The target is an ABM domain-containing protein from Actinomycetes, possibly one domain of a longer chain. The binder is a nanobody, numbered sequentially rather than by an antibody scheme.

Target sequence: MDRPCTLTSWRVLPGQVDAFLDTARQLAEVLRQLPGAPGNLTLIQSVEDPAVFHSIGWFHSEGELEAMRRDTAARQLLEHLVTLSAECRPSAHRVIYPDR

Starting nanobody: QVQLQESGGGLVQAGGSLRLSCAASGRIEDFDVMGWYRQAPGKERELVATISRSGITHYADSVRGRFTIARDNAKNTVYLQMNSLNPEDTAVYYCNALRIGEDGTRVTFYWGQGTQVTVSS

In silico complex, binder last:
């Protein structure tokens, strides 16, 4: 019923945006390949500050979110995104207004 | 409260080597990633090298093959071995550690005060 999602805000280090985007693309590919727990990753960039990004992870259940957190490849890519950033603020949410 | 203390910086001639150390006041296996960043005068801070809790390393392209990051959990210390140094490596080097909360709702960064590395021609 209430699907979990994650919202993470990032400020990417100067000169590291290309590496950040490449790493995020790899993470999205890993999430799509997770057995029994496929996730979607949406990444948006601020038009006002090109170093600022927001990522939204979509999951079907808390169990699938936890499976992503235990996946070695996903964890390594997430850690790398953090190292490329000056700031990283994750938060967990529930979907309130309907998704199709 | 976690404190990181760098040591091993100094003056060295081009082609030389230095080993930086970063001692943590707590257990380093409690951090998800530790690493080194550097900032030269008039330049932006850049990533140099990182090592994860599981031992996975990453290096900036400018230092790959010359620098090696390693950890010693028993001594709560992370090292940066810097070989084949050149003047472009001159910078203040900062130790960094980060912790990602188990539920994914918190990321905490810890920084050392920095140690100067100067490479003369």
């Amino acid at each position: 019923m209430d699907r979990p999602c994650t919202l993470t805000s990032w400020r990417v280090l100067p000169g590291q945006v290309d590496a950040f985007l490449d790493t995020a693309r790899q993470l999205a590919e890993v999430l799509r390949q997770l057995p029994g727990a496929p996730g979607n990753l949406t990444l948006i960039q601020s038009v006002e500050d090109p170093a600022v990004f927001h990522s939204i992870g979509w999951f079907h259940s808390e169990g699938e979110l936890e499976a992503m957190r235990r996946d070695t490849a996903a964890r390594q890519l997430l850690e790398h995104l953090v190292t490329l950033s000056a700031e990283c603020r994750p938060s967990a949410h529930r979907v309130i207004y309907p998704d199709r | 409260q976690v404190q990181l203390q760098e040591s091993g910086g100094g003056l060295v001639q081009a082609g030389g080597s230095l080993r930086l150390s970063c001692a943590a006041s707590g257990r380093i296996e409690d951090f998800d990633v530790m690493g080194w960043y550097r900032q030269a005068p008039g330049k932006e801070r850049e990533l140099v090298a990182t090592i994860s809790r599981s031992g996975i390393t990453h290096y900036a392209d400018s230092v790959r093959g010359r620098f090696t990051i390693a950890r010693d959990n028993a001594k709560n210390t992370v090292y940066l071995q810097m070989n084949s140094l050149n003047p472009e490596d001159t910078a203040v080097y900062y130790c960094n550690a980060l912790r990602i909360g188990e539920d994914g709702t918190r990321v905490t960064f810890y920084w050392g005060q920095g140690t100067q590395v100067t490479v003369s021609s």

The site spans a helical surface including R69 and R75 through L84, a strand including E87, C88 and P90, and a loop bearing L13 and P14. All structures and effects described here are computational predictions, assessed at the interface rather than measured. Each candidate is compared with the parent sequence, the best design up to that point.

What does H58S do in the nanobody's CDR2, where histidine rests against the target's H80? Computed binding goes down sharply, and the nanobody can no longer be placed reliably. Serine is probably too short to replace the ring's contact.

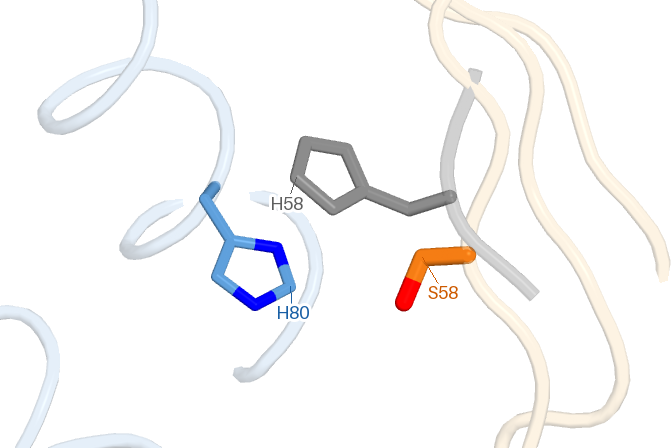
H58S is shown near the target's H80, with the old side chain gray, the new one orange and target residues blue. Here and below, any dashes link polar atoms that lie close in one sampled model; the text counts only contacts that most of the models share.

How does H58Y+V107M fare, replacing that histidine and a CDR3 valine that lies against the target's P90? The modelled interaction gets much weaker, with no dependable binding arrangement. Either larger side chain might crowd the interface, but their effects cannot be separated.

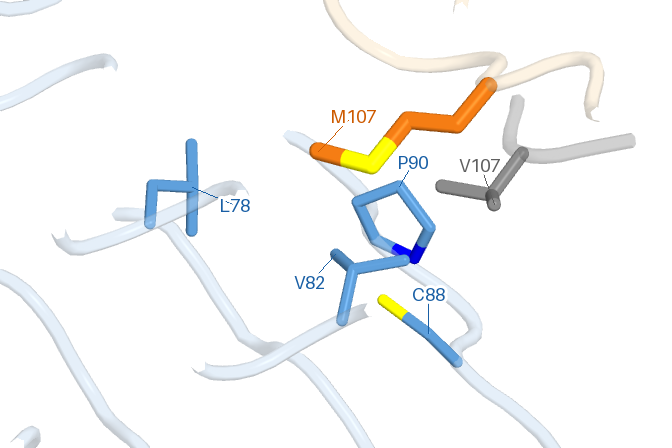
V107M is shown with the target's L78, V82, C88 and P90.

What follows from S54H, at a CDR2 serine that grazes the target's Q76? Computed binding goes up, and this candidate becomes the parent sequence. H54 makes no lasting contact, but framework residues Y37 and L47 gain contacts with the target's L13 and T83, respectively. The benefit may be indirect, through a shift in how the nanobody sits.

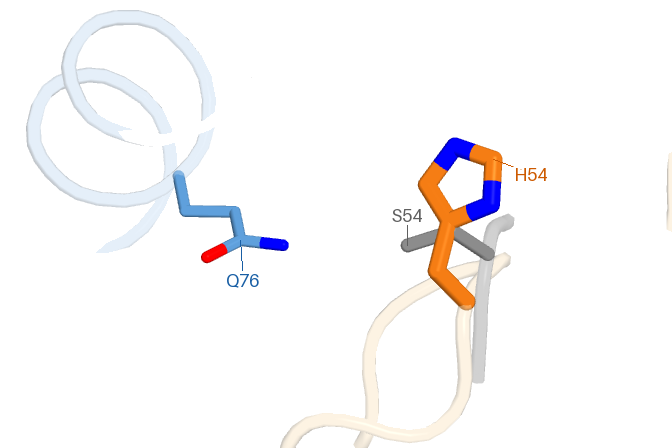
S54H is shown with the target's Q76.

What about L98Y+T105R in CDR3, where leucine meets the target's V82 and threonine skims P90 and A92? Computed binding falls steeply. The predicted complex is too uncertain to read, so added bulk at either position is only a possible cause.

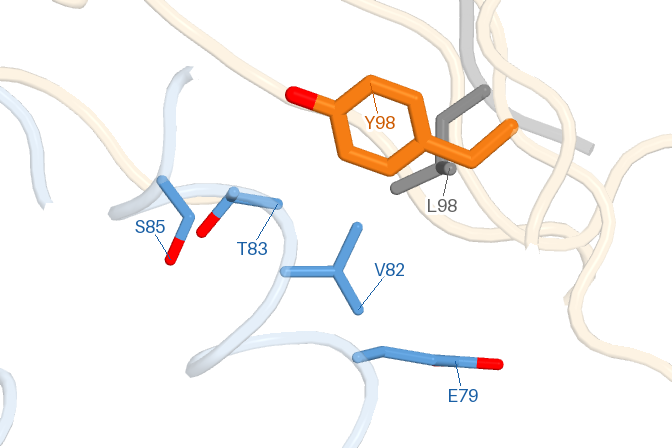
L98Y is shown with the target's E79, V82, T83 and S85.

Can asparagine stand in for the ring against the target's H80, in H58N? The modelled interaction gets far weaker. N58 only brushes H80, and the nanobody's L47 loses its contact with T83. A smaller polar group seems unable to provide histidine's support.

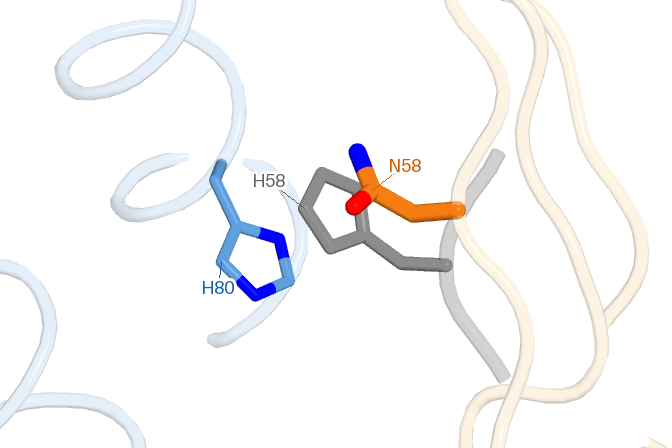
H58N is shown with the target's H80.

What happens with T105I alone, given the threonine's light touch on the target's P90 and A92? Computed binding drops a long way, and no trustworthy pose emerges. The sparse original contacts do not explain this, though threonine may help shape CDR3. This sensitivity also means L98Y cannot be assumed responsible for the earlier paired loss.

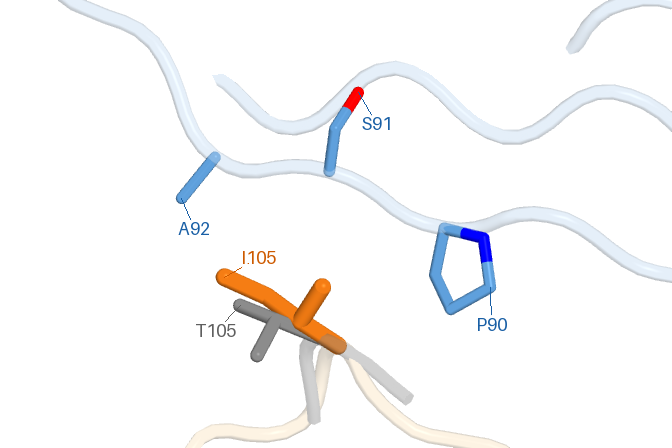
T105I is shown with the target's P90, S91 and A92.

Does G104A matter, at a CDR3 glycine just within reach of the target's P90? Computed binding stays about level, and the parent sequence stands. A104 grazes R69 and P90, while the nanobody's I100 gains a contact with R75. A methyl group apparently fits but adds little.

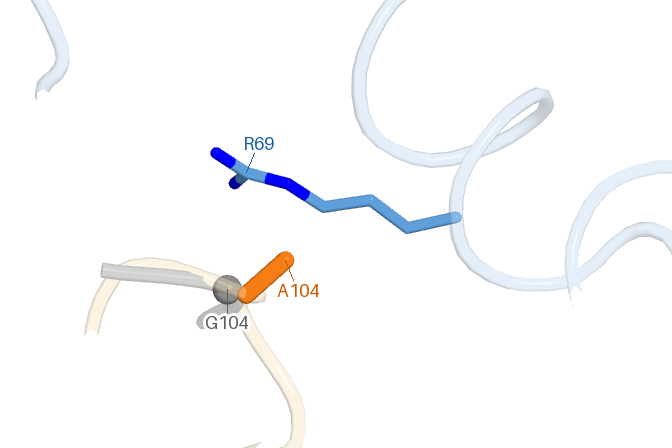
G104A is shown with the target's R69.

Consider D32S+H58Q: histidine meets the target's H80, while the CDR1 aspartate forms a salt bridge with R75 but sits near the like-charged E79. What results? The modelled interaction weakens greatly. S32 touches E79 and Q58 still meets H80, but the salt bridge is gone, as is the contact between the nanobody's L47 and T83. The other losses at position 58 make H58Q a suspect, without isolating it.

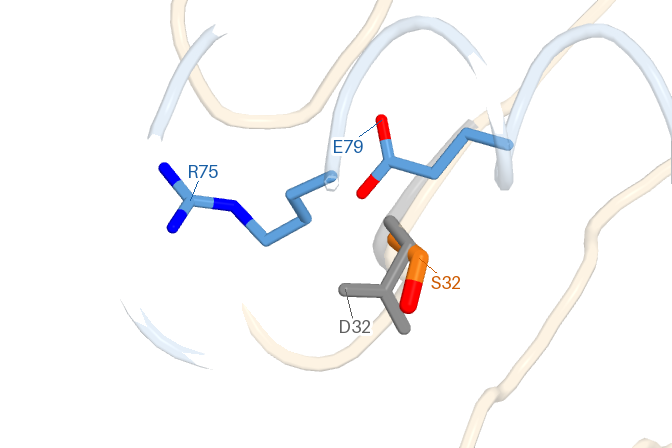
D32S is shown with the target's R75 and E79.

How does D32N+G104Q compare, changing the same aspartate between the target's R75 and E79, and the glycine near P90? The modelled interaction gets stronger, and both edits enter the parent sequence. N32 lies against E79 and hydrogen-bonds to it, while Q104 reaches R69 and L78. Trading charge repulsion for a hydrogen bond may outweigh the lost salt bridge, and glutamine adds contact surface, but neither edit can take sole credit.

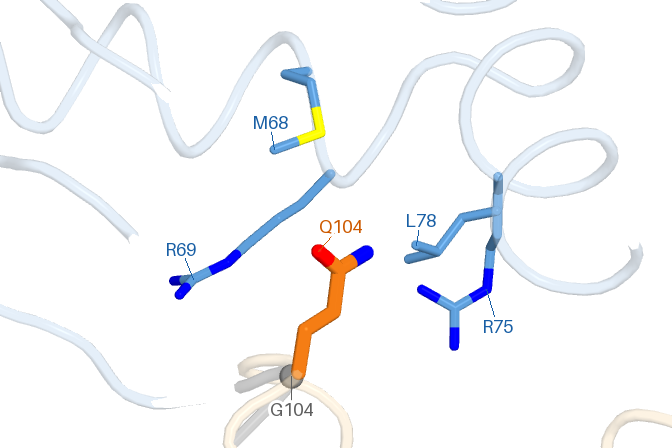
G104Q is shown with the target's M68, R69, R75 and L78.

What comes of N32L+R106K, replacing that hydrogen-bond partner of the target's E79 and a CDR3 arginine that skims P90? Computed binding goes down heavily, leaving the nanobody's placement uncertain. Leucine cannot donate a side-chain hydrogen bond, a plausible cost, although R106K may contribute too.

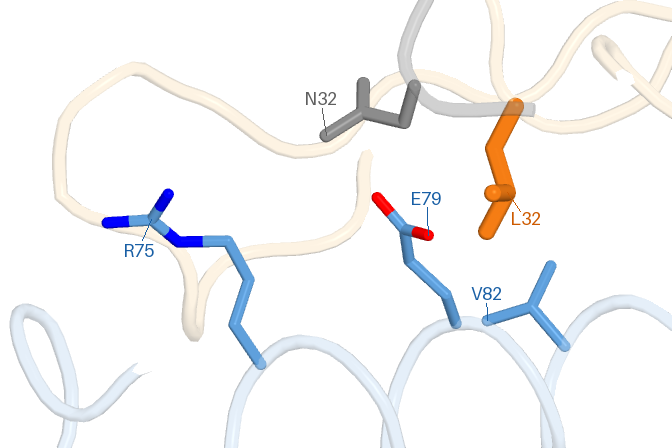
N32L is shown with the target's R75, E79 and V82.

Does I56L make a difference in CDR2, where isoleucine now only brushes the target's Q76? The modelled interaction is essentially unchanged, so I56 stays. Leucine makes fuller contact with Q76, but these similarly sized hydrophobic residues appear to serve equally well.

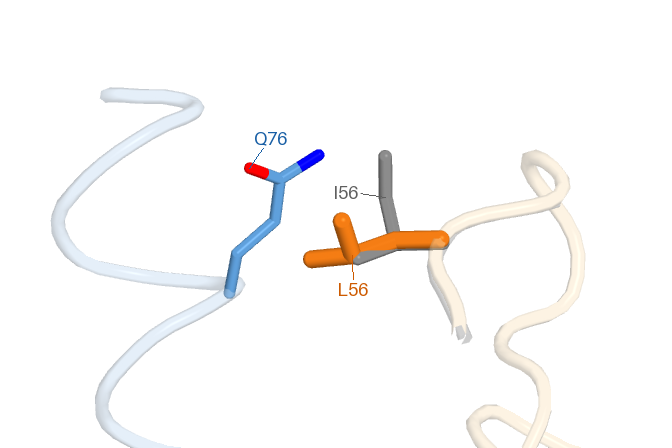
I56L is shown with the target's Q76.

What is the effect of I100W, at a CDR3 isoleucine lying against the target's E79? Computed binding goes down substantially. Tryptophan touches L78, E79 and V82, but the nanobody's N32 loses both its hydrogen bond and its close contact with E79, and Q104 loses L78. The large ring probably displaces useful neighbours.

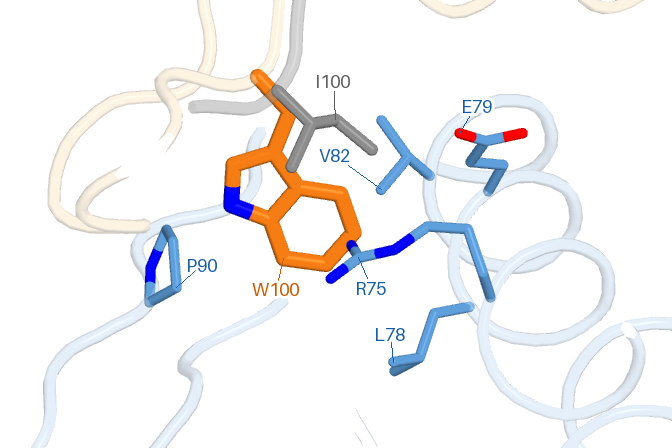
I100W is shown with the target's R75, L78, E79, V82 and P90.

And L98I, at the leucine touching the target's V82? Computed binding goes up, and the edit is carried forward. I98 meets both V82 and T83, and the nanobody's F109 gains a contact with E87. Branching closer to the backbone likely suits this helical surface, improving the fit without adding volume.

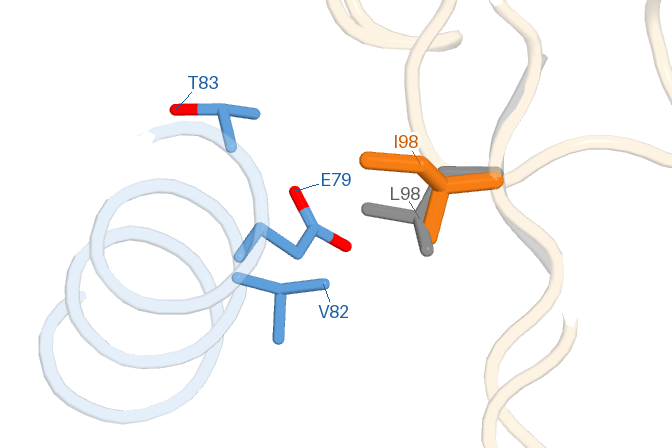
L98I is shown with the target's E79, V82 and T83.

Where does H54D+G101S lead, when the histidine grazes the target's R75 and the CDR3 glycine has no consistent partner? The modelled interaction strengthens, giving a new parent sequence. D54 forms a salt bridge with R75 and a hydrogen bond to Q76, while S101 stays without a regular contact. Charge pairing is the likelier explanation, though an effect of serine on the loop cannot be excluded.

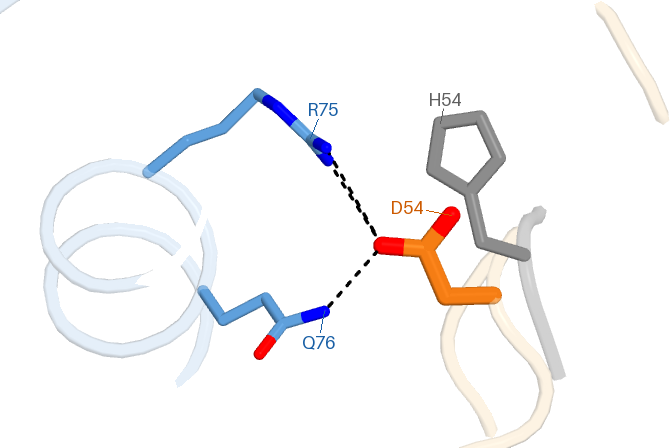
H54D is shown with the target's R75 and Q76.

How does V33K play out in CDR1, where valine sits against the target's E79 and T83? Computed binding suffers a large fall. Lysine touches both residues but forms no salt bridge with E79, and the nanobody's L47 loses T83. A long, charged side chain probably fits poorly in a space suited to compact valine.

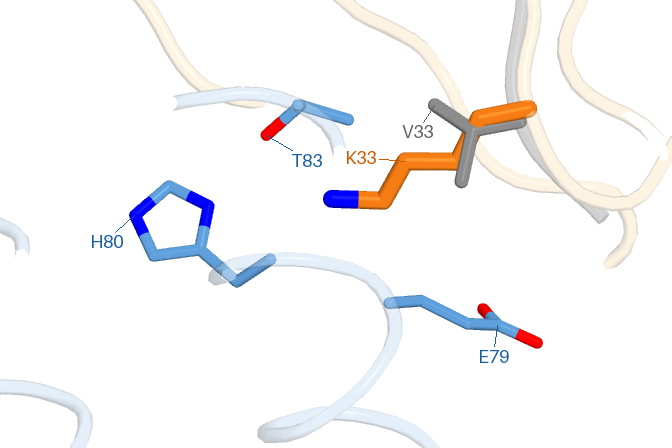
V33K is shown with the target's E79, H80 and T83.

What does Q104R bring, replacing the glutamine against the target's R69 and L78? Computed binding hardly moves, and Q104 is retained. Arginine touches R69 and hydrogen-bonds to its backbone but gives up L78, so gain and loss may cancel.

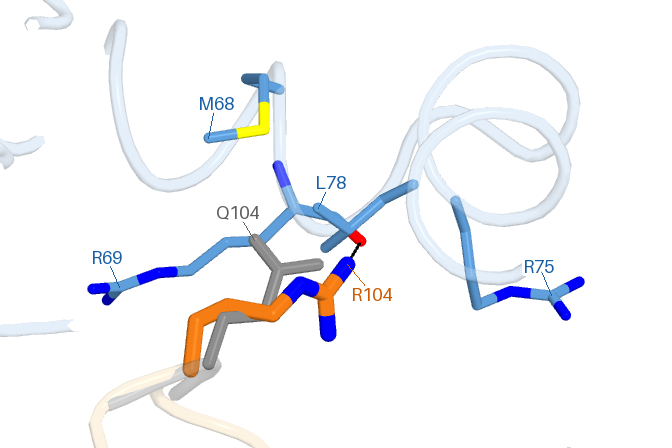
Q104R is shown with the target's M68, R69, R75 and L78.

The best design overall differs from the start by D32N+S54D+L98I+G101S+G104Q. Its computed binding is far stronger, and its interface is predicted with confidence.

Final nanobody: QVQLQESGGGLVQAGGSLRLSCAASGRIEDFNVMGWYRQAPGKERELVATISRDGITHYADSVRGRFTIARDNAKNTVYLQMNSLNPEDTAVYYCNAIRISEDQTRVTFYWGQGTQVTVSS

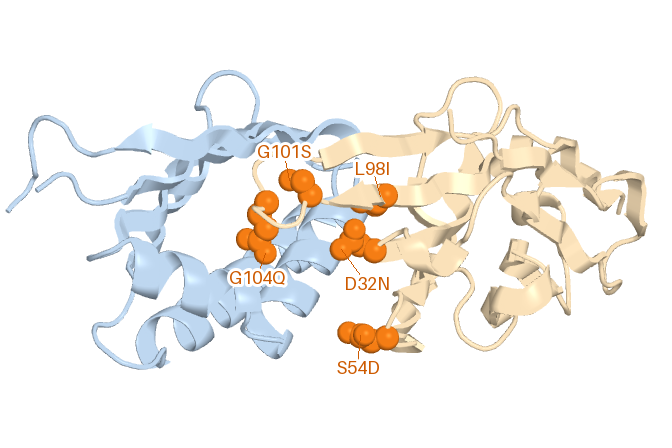
The final complex is shown with the target pale blue, the binder pale orange and the side chains that differ from the start as orange spheres.

The predictions favor a binder that covers the target's E79, V82 and T83 with moderately sized hydrophobic side chains, here V33, I98 and I100, and keeps H58 against H80. Around that core, they favor matched polar groups, each introduced as part of a pair of edits: a neutral hydrogen-bond donor at 32 for E79, an acid at 54 for R75 and Q76, and glutamine or arginine at 104 beside R69. Position 56 accepts isoleucine or leucine.

Further modelled support comes from the nanobody's Y37 and D103, which hydrogen-bond to the backbones of T83 and R69, respectively. L47 and T50 also meet T83, while V107 and F109 cover the strand around C88. The predictions argue against replacing H58 or T105, putting lysine at 33, or placing a bulky ring at 100, where extra contacts come at the expense of existing ones.